Interviewer: The target is an ABM domain-containing protein from Shewanella, possibly just one domain of it. Where does our 64-residue minibinder sit?

Designer: On a site where helices meet strands, with hydrophobic side chains flanked by acidic ones. The structures and binding effects here are all computed, and confirming them would take experiments.

Interviewer: The target sequence is: MKITVFAQIKAHSGQSDALFNILKQLVSDTHTEAGCVEYTLHRSLDNANHFWMYEVWQSQAALDAHMASHHFNAFVVASEALVEKVEIHKSYAC

The starting binder is: SMSLEGRIEYARNELRRLARIMFLRLVFGAAMYGIDISSEEIREIVEEVYREALEEAVRRIREQ

Backbone model:
């Protein structure tokens, strides 16, 4: 069953361009994953510090592999000081 | 060698960095496993773990 993820990531004030560059690299690396159906970065029109990641994964196993990947773990390490808030919702299209 | 205050500051900085990484990993992990806990609740837990670890680290550094 395909899994949809809506992730909101909010940068600390003054850190949004640095976070944006890290998120762009994450998008590029994530597109190499066979289980990735969609992985699209959105930047809020109302607040440039706010980002959304729209994701679709072929299965829970594909999402598990993403969370275990070197590029996802590198993203966590690189972004730890830049992120103010994270909110993540897992769903399915119905 | 670092001074007492330098060693405490080093420990604080490293523990804060690890706490931020722990926060992110727990938020993503809770979402992946469907655990019903908010990111704010996770932040509160992580901050308490950080505070407790720092207090113990400072105590041990001062006893050296």
């Amino acid at each position: 069953m395909k899994i949809t993820v809506f992730a909101q990531i909010k940068a600390h004030s003054g850190q949004s361009d640095a976070l944006f560059n890290i998120l762009k690299q994450l998008v590029s690396d994530t597109h190499t994953e066979a289980g990735c159906v969609e992985y699209t970065l959105h930047r809020s029109l109302d607040n440039a510090n706010h980002f959304w990641m729209y994701e679709v994964w072929q299965s829970q196993a594909a999402l598990d592999a993403h969370m275990a990947s070197h590029h996802f773990n590198a993203f966590v390490v690189a972004s730890e000081a830049l992120v103010e808030k994270v909110e993540i919702h897992k769903s399915y299209a119905c | 060698s670092m001074s007492l205050e330098g060693r405490i500051e080093y420990a604080r900085n490293e523990l804060r960095r690890l706490a931020r990484i722990m926060f992110l990993r727990l938020v993503f992990g809770a979402a992946m496993y469907g655990i019903d806990i908010s990111s704010e609740e996770i932040r509160e837990i992580v901050e308490e773990v950080y505070r407790e670890a720092l207090e113990e680290a400072v105590r041990r550094i001062r006893e050296q």

How do they meet?

Designer: Mostly through the binder's first helix. Its Arg17 and Arg20 form salt bridges with target Glu80, while Leu24, Val27, Phe28 and Met32 cover hydrophobic surface. From the second helix, Ser39 and Arg43 hydrogen-bond to the backbone of target Val86 and Glu84, respectively. Each step makes replacements in the best binder so far, called the parent sequence.

Interviewer: What happens with tryptophan in place of Phe28?

Designer: Predicted affinity is about the same, so the parent sequence stays. Phenylalanine already nestles against target Met67, Phe72, Phe75 and Ile88. The larger ring also reaches Ile9 and Val86, suggesting that there is spare room but little reward for filling it.

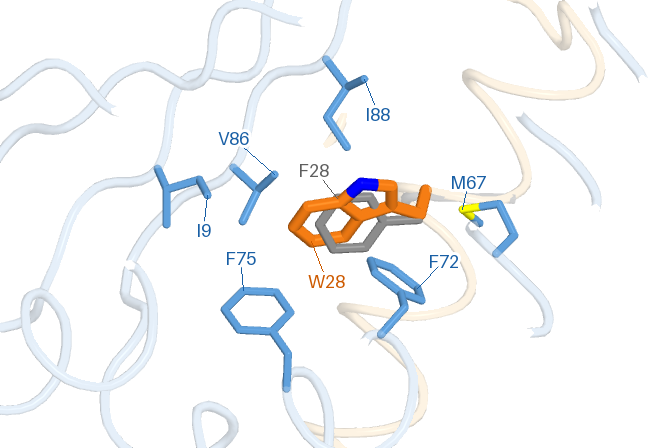
Tryptophan (orange) in place of Phe28 (gray), with target Ile9, Met67, Phe72, Phe75, Val86 and Ile88 in blue. In every panel, a dashed line is a polar contact in that particular model; the description keeps to bonds found in a majority of the models.

Interviewer: And tyrosine in place of Gly29?

Designer: It is predicted to be tolerated, without a gain, and is not kept. Glycine only grazes target Met67, and tyrosine finds no lasting partner. Binder Val27 loses contact with target Ile88, apparently at little cost.

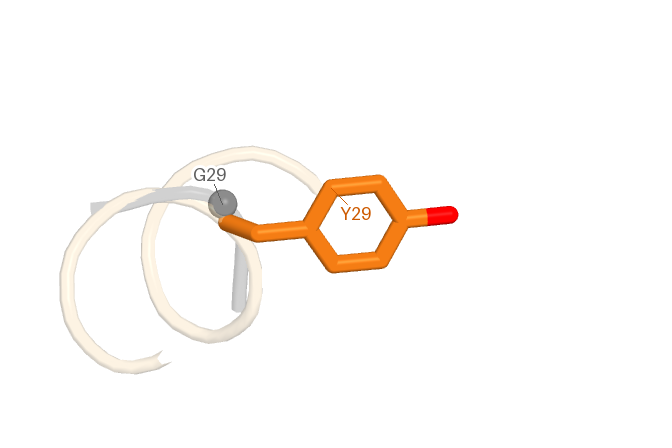
Tyrosine in place of Gly29, with no target residue near enough to show.

Interviewer: What about lysine in place of Arg17, phenylalanine in place of Leu24, asparagine in place of Arg25 and histidine in place of Val27, together?

Designer: Predicted affinity falls sharply. In the parent sequence, these first-helix positions supply a salt bridge to target Glu80, a hydrogen bond to Asn73 and packing against Val76, Val83, Val86 and Ile88. The variant cannot be placed reliably on the target, and no single replacement can be blamed.

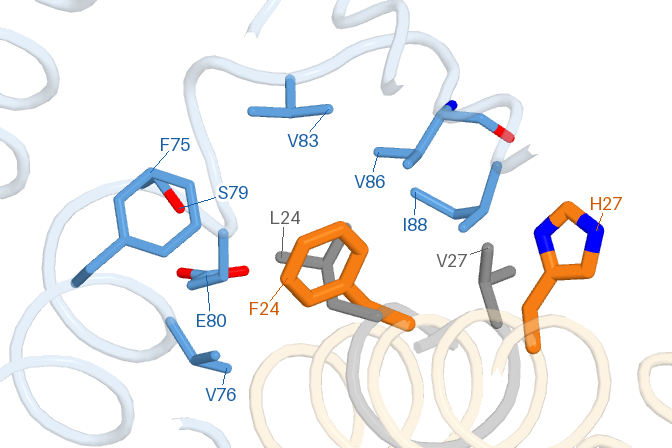
Phenylalanine in place of Leu24 and histidine in place of Val27, near target Val76, Glu80, Val83, Val86 and Ile88.

Interviewer: Suppose we combine tryptophan in place of Arg17, methionine in place of Ile21, histidine in place of Leu24 and threonine in place of Arg25?

Designer: Predicted binding is much weaker. Binder Arg17, Ile21 and Leu24 all rest against target Glu80, while Arg25 bonds to target Asn73. Changing them together probably disrupts that stretch of interface, though the variant's position is too uncertain to read new contacts.

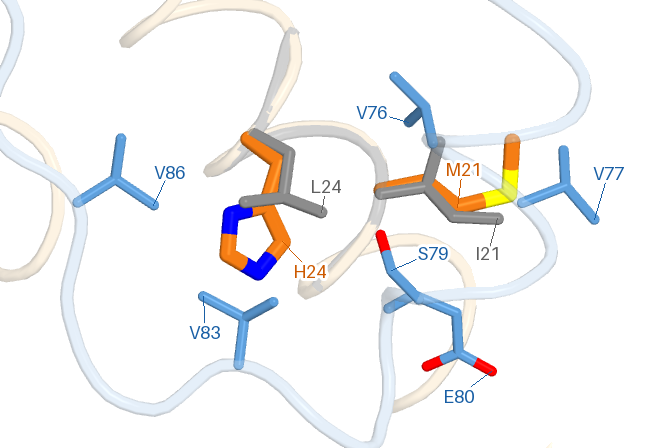
Histidine in place of Leu24 and methionine in place of Ile21, overlaid on the parent sequence's pose near target Val76, Glu80 and Val83.

Interviewer: How does lysine in place of Leu24 fare alone?

Designer: It is predicted to be very damaging. Leucine fits among target Val76, Glu80 and Val83, whereas lysine yields no dependable arrangement. A nearby glutamate might seem to invite a positive charge, but burying that charge between valines probably costs too much.

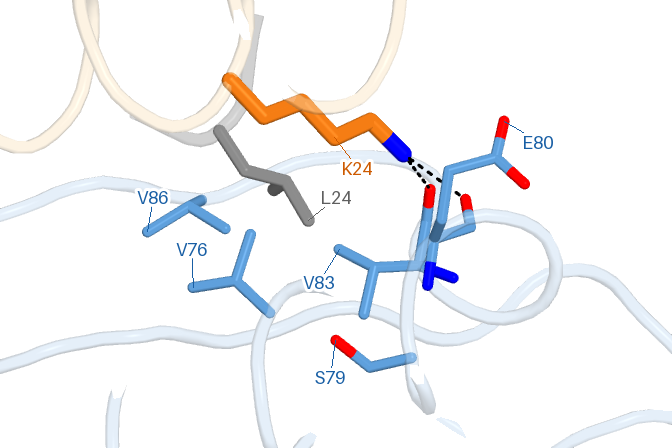
Lysine in place of Leu24, beside target Val76, Glu80 and Val83.

Interviewer: And leucine in place of Phe28?

Designer: Predicted affinity decreases greatly. The original ring lies against target Phe72 and Phe75, and with leucine the binder has no clear placement. Since tryptophan is tolerated, this pocket seems to need a large aromatic surface, which a smaller aliphatic side chain cannot supply.

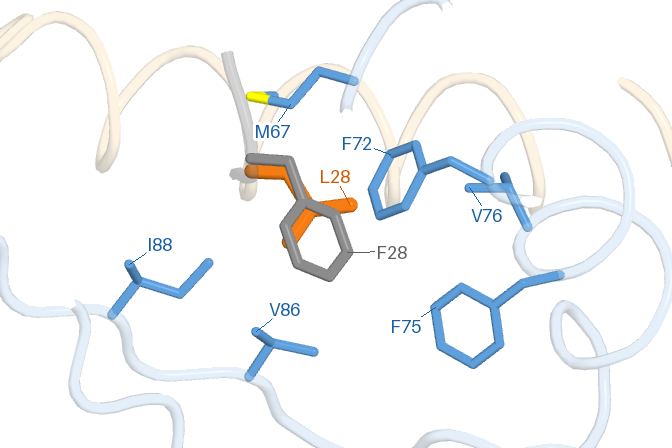
Leucine in place of Phe28, facing target Met67, Phe72, Phe75 and Ile88.

Interviewer: What does histidine in place of Arg20 do?

Designer: Predicted binding is far weaker. Arginine lies along target Glu80 and Ala81 and pairs with the glutamate's charge. Histidine is shorter and mostly neutral, so it plausibly cannot do the same, although the modelled complex is too doubtful to show this.

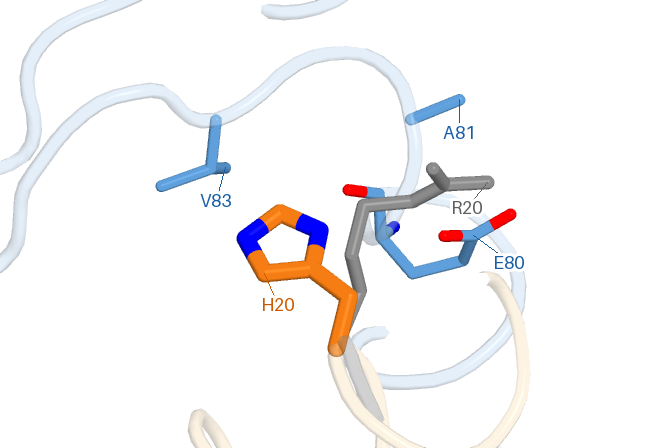
Histidine in place of Arg20, near target Glu80, Ala81 and Val83.

Interviewer: How about tyrosine in place of Leu24?

Designer: Predicted affinity falls steeply, and no trustworthy binding geometry emerges. The space that leucine fills between target Val76 and Val83 may not accept a bulky ring with a polar tip. Together with the lysine result, this suggests a need for something compact and nonpolar.

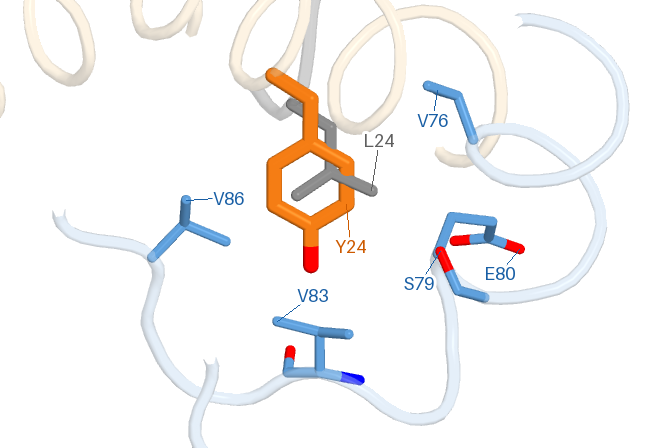
Tyrosine in place of Leu24, beside target Val76, Glu80 and Val83.

Interviewer: And threonine in place of Val27?

Designer: Predicted affinity hardly changes, and valine stays. Valine touches target Val86 and Ile88 on a strand, while threonine keeps only Val86. Their similar branched shapes probably explain why a hydroxyl is acceptable here.

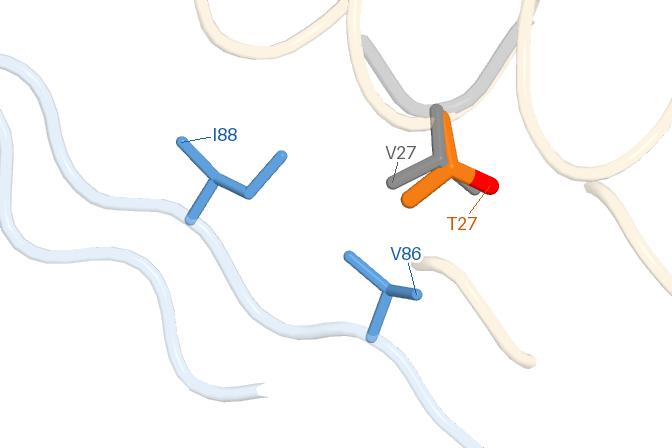
Threonine in place of Val27, with target Val86 and Ile88.

Interviewer: What follows from asparagine in place of Arg17?

Designer: A large decrease in predicted affinity. Arginine offers target Glu80 both packing and an opposite charge. Short, neutral asparagine presumably offers neither, but its contacts are unknown because the binder's placement is unreliable.

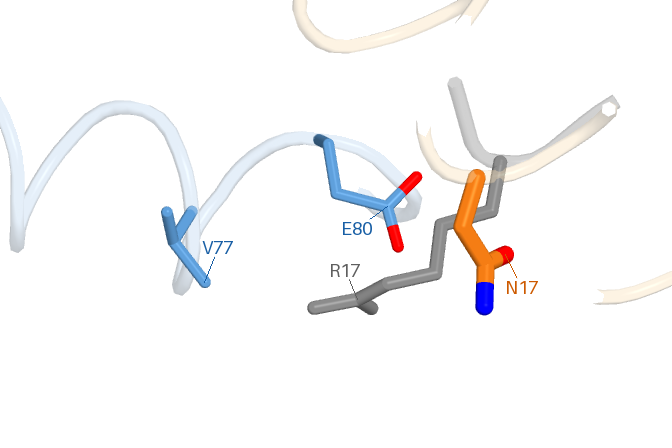
Asparagine in place of Arg17, near target Val77 and Glu80.

Interviewer: What if that same replacement comes with isoleucine in place of Phe28, histidine in place of Met32 and leucine in place of Ser39?

Designer: The combination is predicted to be severely damaging, with no credible complex to inspect. It removes the aromatic ring, the methionine lying against target Asp64 and Met67, and the hydroxyl bonded to target Val86. Asparagine alone already does great harm, so the others' effects remain unresolved.

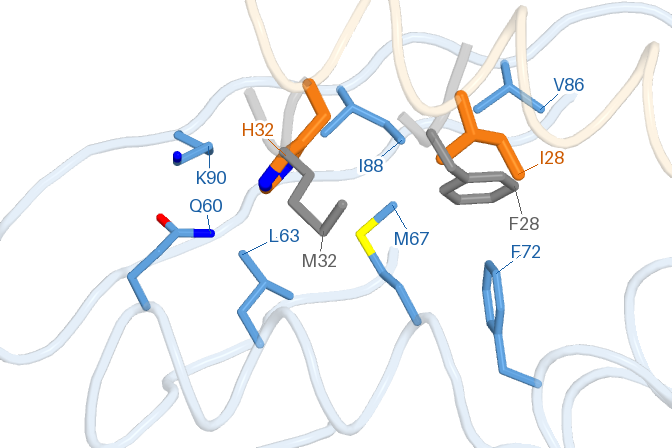
Histidine in place of Met32 and isoleucine in place of Phe28, near target Leu63, Met67, Phe72 and Ile88.

Interviewer: And glutamate in place of Arg17?

Designer: Predicted binding is weaker. Glutamate still touches target Glu80, but like charges now meet where there was a salt bridge. Binder Arg20 also loses target Ala81, and binder Val27 loses target Ile88. Repulsion is a plausible cost, though it cannot explain why neutral asparagine fares worse.

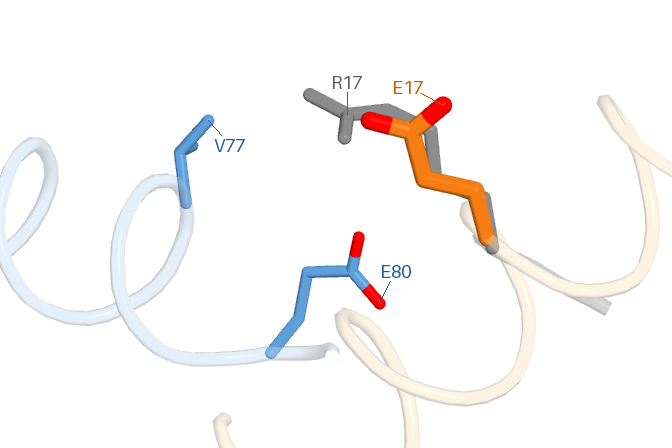
Glutamate in place of Arg17, near target Val77 and Glu80.

Interviewer: What about glutamine in place of Arg25?

Designer: Predicted affinity decreases. Arginine hydrogen-bonds to target Asn73, whereas glutamine merely brushes Asn73 and Val76, perhaps for lack of reach. The same contacts with target Ala81 and Ile88 disappear as in the previous step. The starting binder remains the parent sequence.

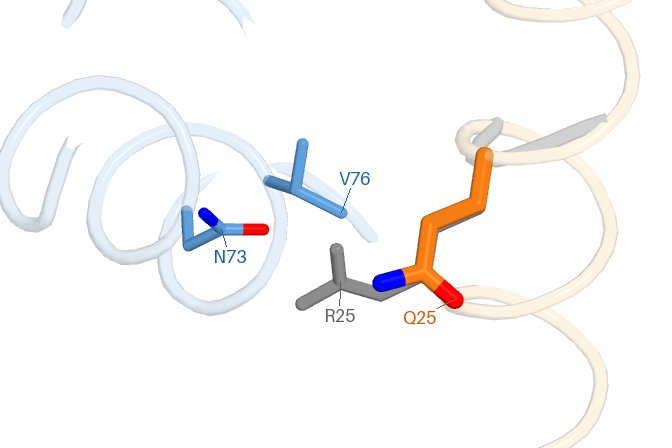
Glutamine in place of Arg25, beside target Asn73 and Val76.

Interviewer: How does lysine in place of Tyr33 fare?

Designer: Predicted affinity rises, and this becomes the parent sequence. Tyrosine scarcely reaches target Lys90, while lysine forms a salt bridge with Asp64 on a target helix. Giving a nearly idle position a charged partner probably accounts for the gain. Packing shifts too: binder Phe28 trades target Met67 for Val86, and target Ile88 gains binder Met32 while losing Val27.

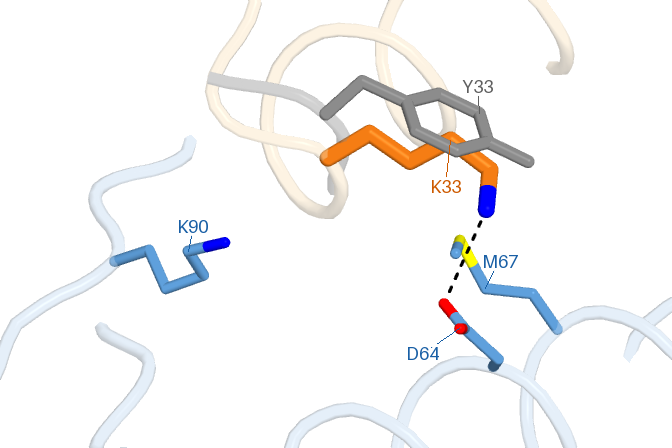
Lysine in place of Tyr33, with target Asp64, Met67 and Lys90.

Interviewer: With Lys33 carried forward, what does tyrosine in place of Arg20 do?

Designer: Predicted binding is much weaker. Tyrosine hydrogen-bonds to the side chain and backbone of target Ser79 and touches Glu80 and Val83, but the salt bridge goes. Although binder Arg17 gains packing against Glu80, binder Ile21 and Leu24 lose theirs, and Leu24 also leaves target Val83. The new hydrogen bonds apparently cannot repay those losses.

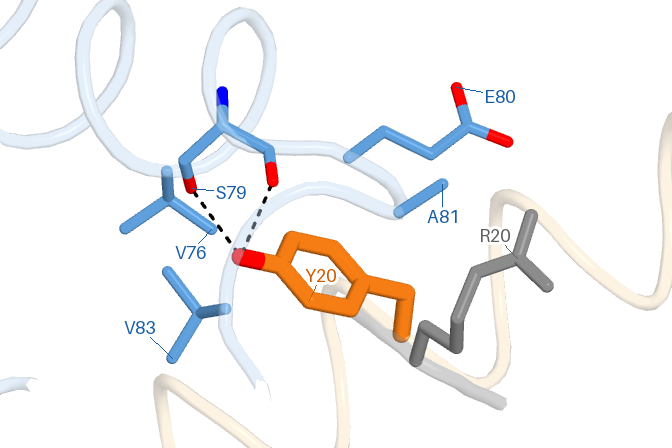
Tyrosine in place of Arg20, near target Ser79, Glu80, Ala81 and Val83.

Interviewer: And isoleucine in place of Arg17?

Designer: Predicted affinity falls. A salt bridge to target Glu80 gives way to simple packing, and binder Arg20 loses target Ala81. A hydrocarbon side chain seems a poorer partner for this acidic spot.

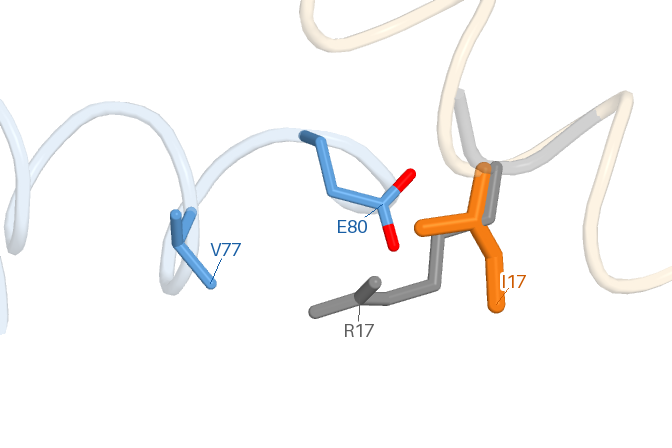
Isoleucine in place of Arg17, near target Val77 and Glu80.

Interviewer: What happens with tyrosine in place of Met32?

Designer: Predicted binding is stronger, so Tyr32 joins Lys33 in the parent sequence. Just before this step, methionine touches target Val5, Leu63, Met67 and Ile88. Tyrosine keeps all but Ile88, adds His66 and Phe72, and hydrogen-bonds to Glu55. Backbone hydrogen bonds to target Gln60 and Lys90 persist, and binder Arg17 regains packing against target Glu80. The pocket appears to suit a ring that lines its walls while delivering a hydroxyl to an acidic partner.

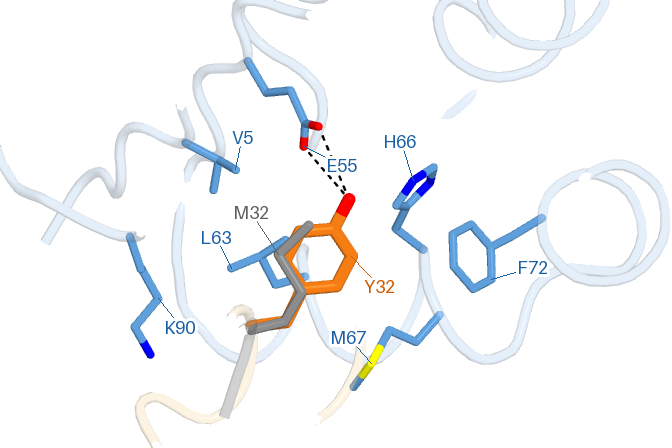
Tyrosine in place of Met32, among target Val5, Glu55, Leu63, His66, Met67 and Phe72.

Interviewer: And leucine in place of Arg17?

Designer: It is predicted to be highly damaging, so arginine stays. Leucine touches target Glu80 without a salt bridge. Further along, binder Leu24 loses target Val76, and binder Arg25 moves from target Asn73 to Met67. Losing the charge pair probably matters, but the contacts do not clearly explain why leucine costs more than isoleucine, and their parent sequences differ.

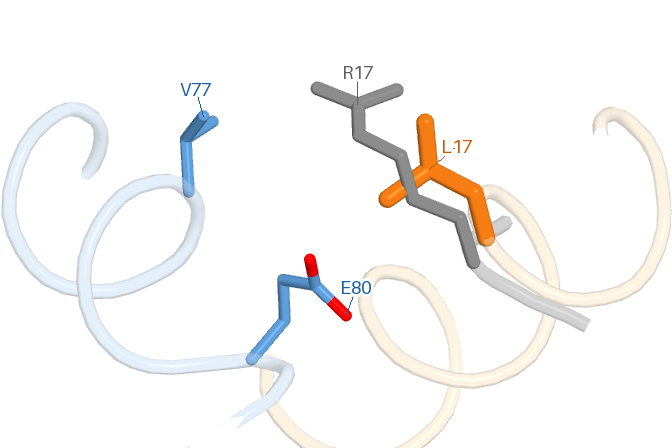
Leucine in place of Arg17, near target Val77 and Glu80.

Interviewer: What about tyrosine in place of Phe23, methionine in place of Arg25, glycine in place of Ala31 and glutamate in place of Arg51?

Designer: Predicted affinity increases, and the whole set is kept. Where Phe23 only skims target Val86, tyrosine hydrogen-bonds to its backbone and leans on Lys85. Met25 exchanges the hydrogen bond to target Asn73 for packing against Val76. Gly31 gives up most of alanine's contact with target Ile88, and position 51, on the second helix, has no stable target contact before or after. The strand hydrogen bond and new nonpolar packing may both help, but no replacement can be credited separately.

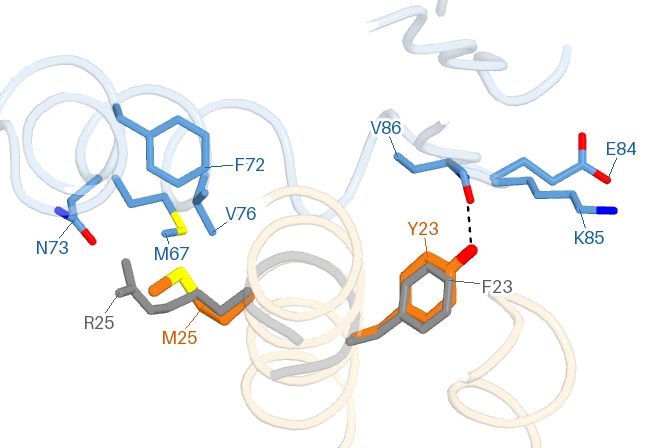
Methionine in place of Arg25 and tyrosine in place of Phe23, near target Asn73, Val76, Lys85 and Val86.

Interviewer: Which design is best overall?

Designer: That one, carrying Tyr23, Met25, Gly31, Tyr32, Lys33 and Glu51. Its predicted binding is far stronger than the starting binder's, and its interface is modelled with confidence. Its sequence is: SMSLEGRIEYARNELRRLARIMYLMLVFGAGYKGIDISSEEIREIVEEVYEEALEEAVRRIREQ

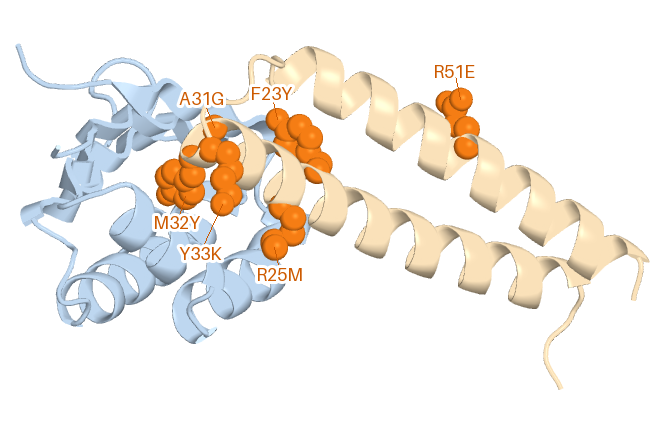
The whole final complex, with the target pale blue, the binder pale orange and side chains that differ from the start as orange spheres.

Interviewer: So what does this target want from a binder?

Designer: The predictions favor a helix with a hydrophobic middle and positive charges on either side. On one side, binder Arg17 and Arg20 join Ile21 around target Glu80, though only Arg20 retains its salt bridge in the final design. On the other, binder Lys33 pairs with target Asp64.

Between them, the predictions favor compact, nonpolar leucine at binder position 24, a large aromatic at 28, and tyrosine at 32 reaching target Glu55. Position 27 accepts valine or threonine. Binder Tyr23, Ser39 and Arg43 hydrogen-bond to the target's strand backbone, with the caveat that Tyr23, like Met25, is supported only as part of a group.

The predictions argue against giving up either arginine beside target Glu80, putting a charge or bulky ring at binder position 24, using glutamine at 25, or shrinking the aromatic at 28 to an aliphatic side chain.